Biochemist: The target is the cyclic-phosphate processing Receiver domain-containing protein from Rubrobacter.

Target sequence: METRNQNAAESPVRLWLDDLRPVPDGWTWVKTVEEAVSLIENGRVAEASLDHDLGEGTQEGHRLVLWMAEHGLWPSEAISVHSSNPPGAERMCAVIERYGPYRRIRGTRRFVAVM

Starting minibinder sequence: QESAAERLRRALREQIERDAENPSGPPPSEEFLSRLLARLKSLIESAPSDELAEIRAIMLRPLGRFIRDNPEFRRILVRIRLAALRRRRRRRAQ

Folding the sequences together gives this model.
Amino acid sequence: METRNQNAAESPVRLWLDDLRPVPDGWTWVKTVEEAVSLIENGRVAEASLDHDLGEGTQEGHRLVLWMAEHGLWPSEAISVHSSNPPGAERMCAVIERYGPYRRIRGTRRFVAVM
Amino acid sequence: QESAAERLRRALREQIERDAENPSGPPPSEEFLSRLLARLKSLIESAPSDELAEIRAIMLRPLGRFIRDNPEFRRILVRIRLAALRRRRRRRAQ
Repeated sequence: METRNQNAAESPVRLWLDDLRPVPDGWTWVKTVEEAVSLIENGRVAEASLDHDLGEGTQEGHRLVLWMAEHGLWPSEAISVHSSNPPGAERMCAVIERYGPYRRIRGTRRFVAVM
Repeated sequence: QESAAERLRRALREQIERDAENPSGPPPSEEFLSRLLARLKSLIESAPSDELAEIRAIMLRPLGRFIRDNPEFRRILVRIRLAALRRRRRRRAQ
């Protein structure tokens, strides 16, 4: 596996951050915030779908959203929140909506890049 | 010791956390912008010139949306750059 950022429009990474729910076909499964940060810093992530709760020993998905906002590093095409923790999910969405380069799809927790 | 740039990054993180705690209301953009602008004006007066360049870099990426939408942010970032340049010129002239 290559260690450099490919930033390839032809092979975008679709990141699934969840410690339990099965990864969708064609997505890259990560179980920790630290793994997600590594992929995002490399500029390879086109889309992400985030759980809020990642177990007790692994930082919460909320922390990833805070990190993305603080550093201005976001998935290039889209981001979604798929958590079953409504207050946590809405906290994540508030940060994404205010700081991310996205438009929220009405009635959903999916945000798509504005351009 | 924590630099002015590090204090700014911490303040930004804290504001993002506060925004997250109010997810059902409209974004507090005017209050957030007012507090951030006041902090930036203070940093222009007190921070070393090399730190002003870092402060500007910290602002551009996470706040690009606000910069695009608020000319006052754009003006303050220009002031920061000019202040850094003037301080470098004075040091070279001494």

Structural biologist: Every structure and outcome we discuss is a computed prediction rather than a measurement.

Biochemist: What happens with Ala20Leu and Phe32His in the binder?

Structural biologist: The pair is expected to reduce affinity. Ala20 in helix 1 only grazes target His62, Arg91 and Val95, while Phe32 in helix 2 makes no consistent contact. The mutant cannot be placed reliably, so the contacts don't reveal which mutation is responsible.

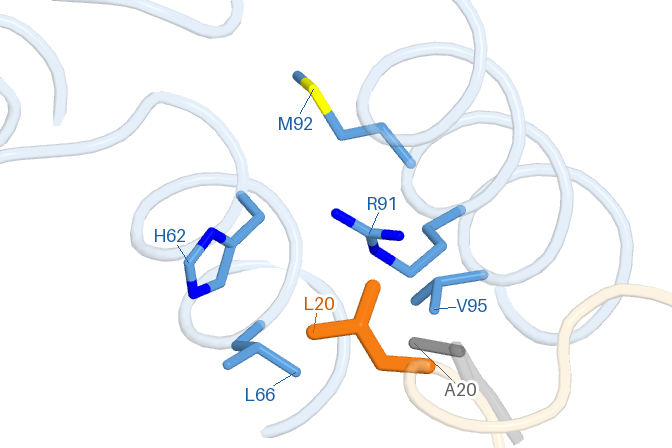
Ala20Leu, with the old side chain gray, the new one orange, and target residues including His62, Arg91 and Val95 blue. Only one of the repeated predictions is pictured each time, with dashes for its possible hydrogen bonds; a bond that most other predictions lack is treated as absent in the text.

Biochemist: What about Ile16Trp with Gly25Glu?

Structural biologist: The predicted effect is strongly negative. Ile16 in helix 1 nestles against target Leu66, Ala69, Glu70, Val95 and Tyr99, and the backbone of binder loop residue Gly25 hydrogen-bonds to target Arg98. No dependable complex emerges. Tryptophan may crowd the patch, or losing glycine may strain the loop.

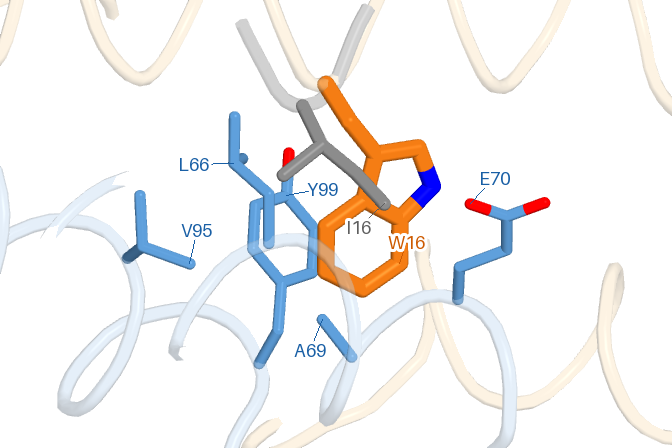
Ile16Trp beside target Leu66, Ala69 and Tyr99.

Biochemist: And Phe66Gln alone?

Structural biologist: It is predicted to be highly deleterious. Binder Phe66 in helix 3 rests against target Tyr99, and with polar glutamine the binding mode becomes uncertain. The ring probably supports hydrophobic packing, at the interface or within the binder.

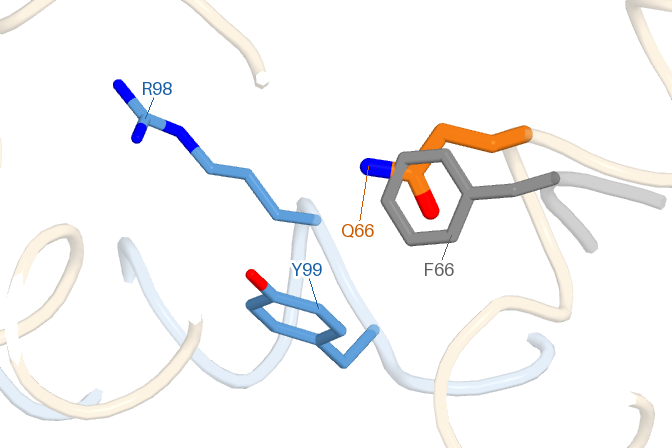
Phe66Gln near target Arg98 and Tyr99.

Biochemist: How do Ala20Ser, Pro23Tyr and Arg65Tyr fare together?

Structural biologist: They are expected to reduce affinity sharply. Pro23 in the binder's loop lies against target Glu90 and Arg91, and Arg65 in helix 3 hydrogen-bonds to the target backbone at Glu97 and Gly100. Tyrosine may not reproduce those bonds, but without a trustworthy pose I cannot assign the blame.

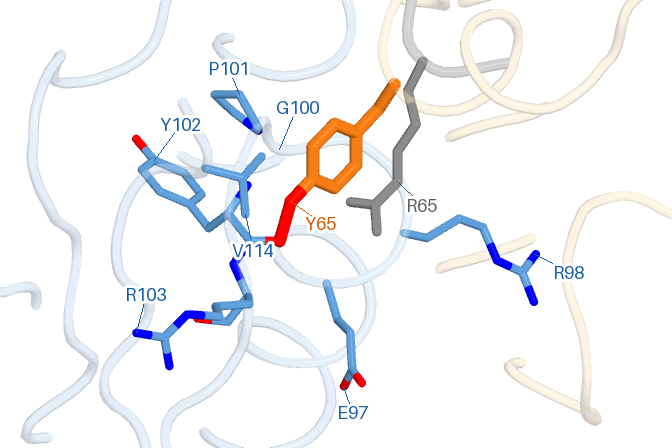
Arg65Tyr with target Glu97, Gly100 and Pro101.

Biochemist: What do Ile16Val and Arg65Lys do?

Structural biologist: Together they are predicted to be neutral, so the parent sequence stays. Val16 keeps target Leu66, Ala69 and Tyr99 but releases Val95 and Glu70, the latter now met by binder Leu12. Lys65 retains the bond to target Gly100, loses that to Glu97 and leans on Tyr99. Gains and losses may cancel.

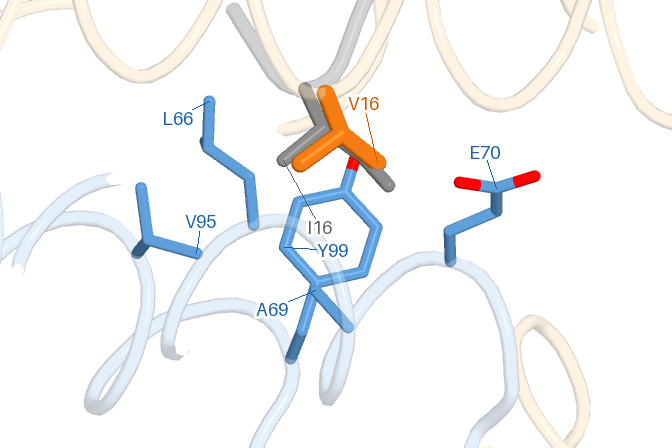
Ile16Val among target Leu66, Ala69, Glu70 and Tyr99.

Biochemist: And Ser29Ile, Gly64Arg and Arg86Glu?

Structural biologist: This mutant is expected to enhance affinity and becomes the parent sequence. None of the three old residues holds a stable contact. Now Ile29 in helix 2 meets target Tyr99, Arg64 in helix 3 brushes target Pro101, and Glu86 in helix 4 remains unengaged. Binder Ile16 loses target Val95. Covering the tyrosine with a hydrophobic side chain plausibly helps, though its contribution isn't isolated.

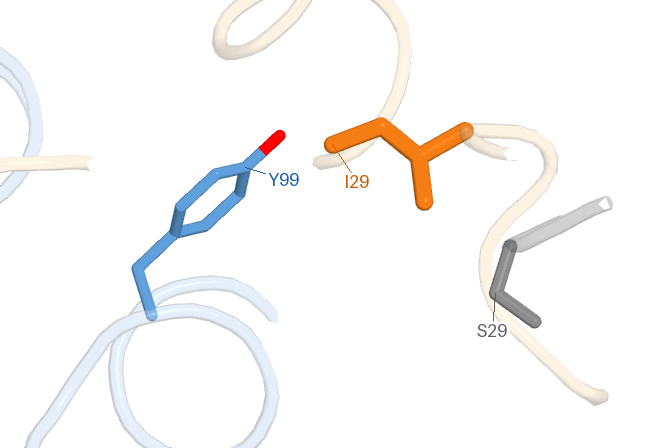
Ser29Ile beside target Tyr99.

Biochemist: What comes of Ala20Trp with Pro62Phe?

Structural biologist: The predicted effect is positive, and both are carried forward. Where alanine scarcely reaches, Trp20 spreads across target His62, Leu66, Arg91, Met92 and Val95, and its backbone hydrogen-bonds to Arg91. Position 62 in helix 3 switches from target Glu70 to Tyr99. Binder Pro26, Pro27 and Ile29 engage target Arg98, while binder Phe66 leaves target Tyr99. Either new ring could help by burying nonpolar surface.

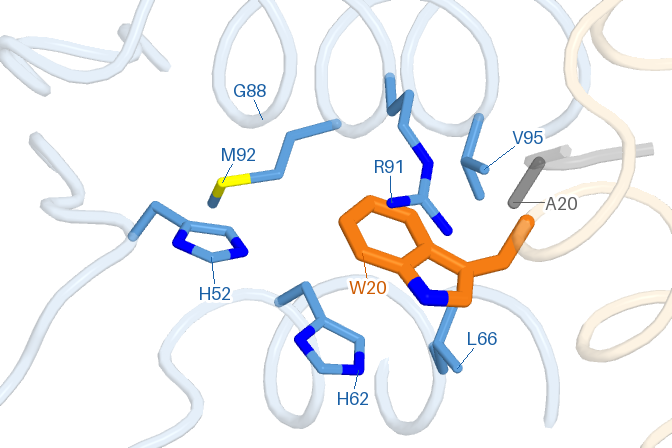
Ala20Trp amid target His62, Leu66, Arg91, Met92 and Val95.

Biochemist: How about Ile16Val, Phe32Asn and Phe62Ile?

Structural biologist: A large drop in affinity is expected. In the parent sequence, Phe32 now touches target Arg98 and Tyr99, and Phe62 shares that tyrosine. Neither replacement holds a contact, and Val16 loses target Glu70. The binder shifts, with Pro26, Pro27 and Ile29 leaving target Arg98. New contacts, including a salt bridge from binder Asp19 to that arginine, apparently cannot compensate.

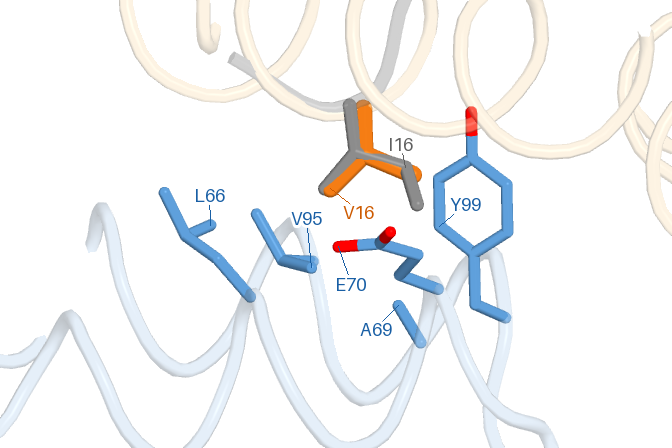
Ile16Val with target Leu66, Glu70 and Tyr99.

Biochemist: What does Arg9Ile do by itself?

Structural biologist: It is predicted to be severely deleterious. Arg9 in helix 1 lies against target Glu70 and His71, hydrogen-bonding to the glutamate's backbone and to the histidine. An isoleucine side chain cannot donate those bonds, which may be why no convincing complex forms.

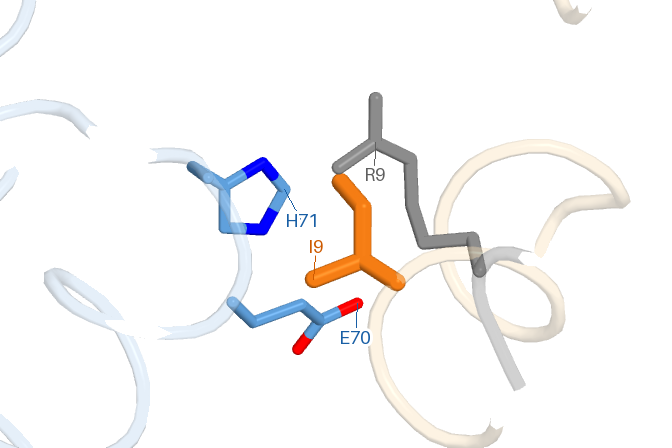
Arg9Ile overlaid on the parent sequence's pose, by target Glu70 and His71.

Biochemist: And Glu17Met with Asp19Asn?

Structural biologist: Here the predicted effect is negative. Both sit in helix 1. Met17 packs against target Leu66, which glutamate only skims, and Asn19 preserves the hydrogen bond to target Tyr99. Binder Phe66 regains that tyrosine, but binder Ile29 and Phe32 lose target Arg98. Removing negative charge near that arginine may be the cost.

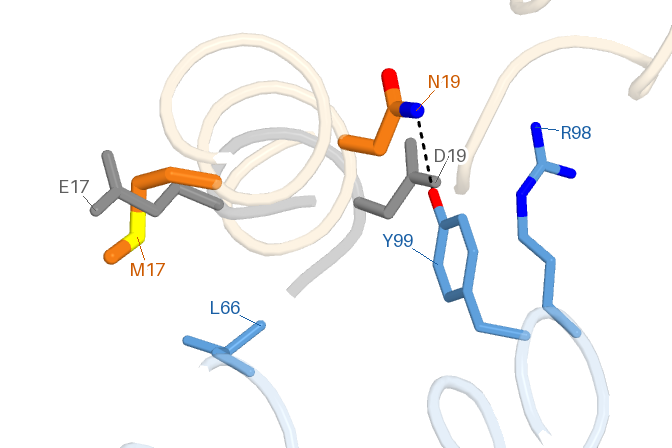
Asp19Asn and Glu17Met with target Leu66, Arg98 and Tyr99.

Biochemist: Suppose Asp19Asn comes with Pro26Arg instead?

Structural biologist: That is expected to reduce affinity greatly. Asn19 still bonds to target Tyr99 and also touches Arg98. In the binder's loop, however, Pro26 sits against target Ala94 and Arg98, whereas Arg26 finds no lasting partner. Binder Phe32 also loses target Arg98. A looser, more positive loop probably suits that arginine poorly.

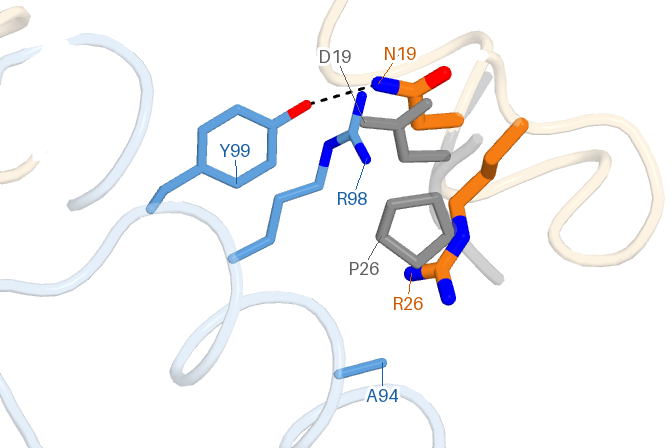
Asp19Asn and Pro26Arg near target Ala94, Arg98 and Tyr99.

Biochemist: What about Arg9His, Asp19Val and Ile29Tyr?

Structural biologist: The combination is predicted to be strongly deleterious, and its placement is unresolved. Histidine may fall short of Arg9's bonds to target Glu70 and His71, valine cannot make Asp19's bond to target Tyr99, and tyrosine may not fit where Ile29 meets target Arg98.

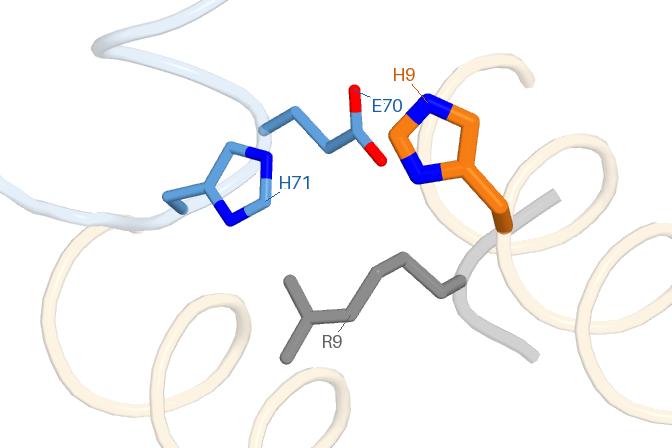
Arg9His superimposed on the parent sequence's pose, with target Glu70 and His71.

Biochemist: And Ile16Asp, Ile29Gln and Phe32Leu?

Structural biologist: Predicted affinity falls steeply, and no clear binding mode remains. Aspartate puts a charge where Ile16 covers target Leu66, Ala69 and Tyr99, next to acidic Glu70, which is probably costly. The other mutations may disturb helix 2's packing around target Arg98 and Tyr99.

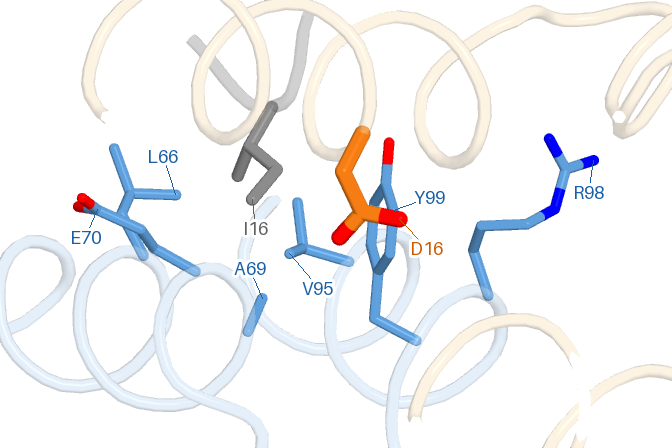
Ile16Asp laid onto the parent sequence's pose, near target Leu66, Glu70 and Tyr99.

Biochemist: How does Ile16Thr with Arg68Leu compare?

Structural biologist: It is expected to reduce affinity. Thr16 keeps target Ala69 and Tyr99 but loses Leu66 and Glu70, although binder Phe62 picks up that glutamate. In helix 3, Leu68 gives up arginine's hydrogen bond to the backbone of target Met115. Either the thinner packing or the missing bond could matter.

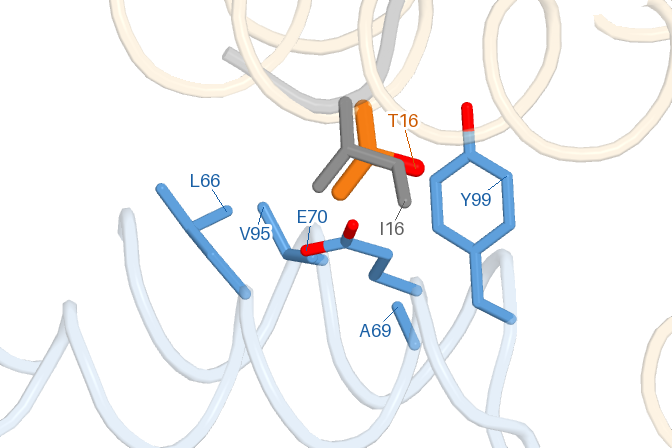
Ile16Thr beside target Leu66, Ala69 and Tyr99.

Biochemist: And Ile16Val on its own?

Structural biologist: It is predicted to be beneficial and joins the parent sequence. Val16 holds target Leu66, Ala69 and Tyr99 while releasing Glu70. Binder Asp19 gains a salt bridge to target Arg98, and binder Ile29 regains target Tyr99. Meanwhile binder Trp20 loses target Val95, and binder Phe32 loses both its partners. The smaller side chain may let neighbours settle better, which suggests that valine's earlier outcomes reflect the accompanying mutations or a different background.

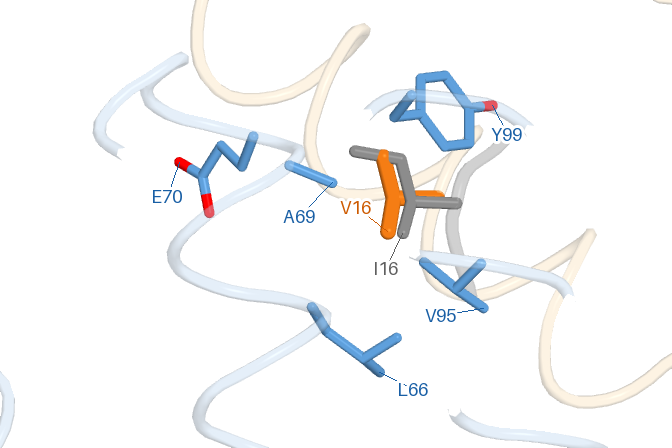
Ile16Val facing target Leu66, Ala69, Glu70 and Tyr99.

Biochemist: What follows from Arg9Asn, Arg13Ala and Ile29Phe?

Structural biologist: The predicted effect is very negative, with no reliable docking. Alanine cannot form the salt bridge from Arg13 in helix 1 to target Glu70, and asparagine probably lacks Arg9's reach to that residue's backbone. Phenylalanine may also crowd Ile29's place against target Arg98 and Tyr99.

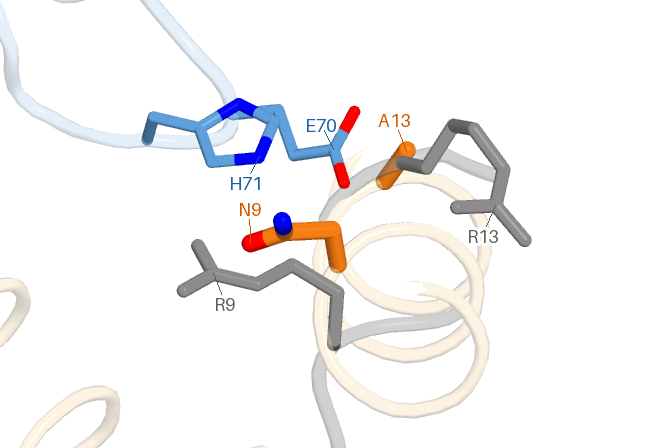
Arg9Asn and Arg13Ala overlaid on the parent sequence's pose, beside target Glu70 and His71.

Biochemist: What about Trp20Ala, Arg64Lys and Arg65Lys?

Structural biologist: They are expected to reduce affinity substantially. Ala20 merely skims the patch tryptophan covers, and Lys64 loses target Pro101. Lys65 lies along target Arg98, Tyr99 and Gly100 without arginine's bonds to the backbone. Binder Asp19's salt bridge also disappears. Since the charges are unchanged, lost packing and hydrogen bonds are the likely causes.

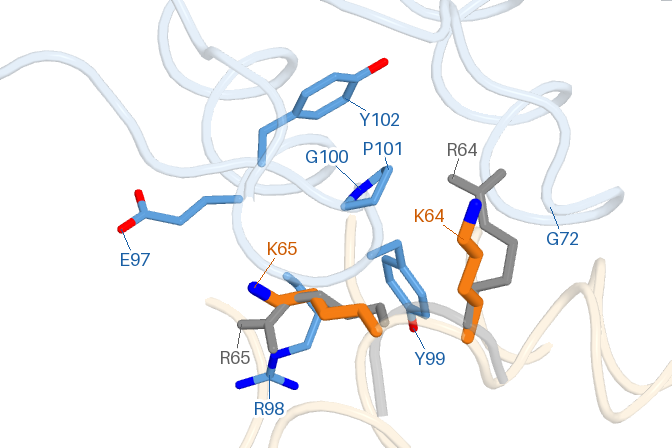
Arg65Lys and Arg64Lys with target Glu97, Tyr99, Gly100 and Pro101.

Biochemist: Which sequence comes out best overall?

Structural biologist: The one carrying Ile16Val, Ala20Trp, Ser29Ile, Pro62Phe, Gly64Arg and Arg86Glu. Its interface is confidently modelled, and it is predicted to bind far better than the starting minibinder.

Its sequence is: QESAAERLRRALREQVERDWENPSGPPPIEEFLSRLLARLKSLIESAPSDELAEIRAIMLRFLRRFIRDNPEFRRILVRIRLAALERRRRRRAQ

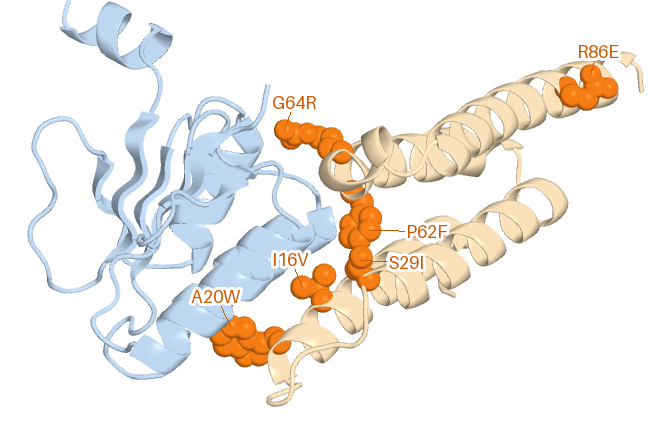
The whole final complex, with the target pale blue, the binder pale orange and side chains that differ from the start as orange spheres.

Biochemist: So what does this target want from a binder?

Structural biologist: The predictions favor a hydrophobic centre with polar anchors around it. Binder position 16 suits a compact nonpolar residue, preferably valine, against target Leu66, Ala69 and Tyr99. Binder Trp20 covers target His62, Leu66, Arg91 and Met92, while binder Ile29, Phe62 and Phe66 surround target Tyr99. The gains at 20, 29 and 62 come from combined mutations, so their individual shares are uncertain.

Around that centre, the models favor binder Arg9 and Arg13 at target Glu70, binder Arg65 at the backbone of target Glu97 and Gly100, and binder Asp19 and Pro26 at target Arg98. They argue most directly against isoleucine at 9 and glutamine at 66. The combined mutants also caution against bulky or polar residues at 16, shrinking Trp20, removing the rings at 32 and 62, and making the binder more positive near target Arg98.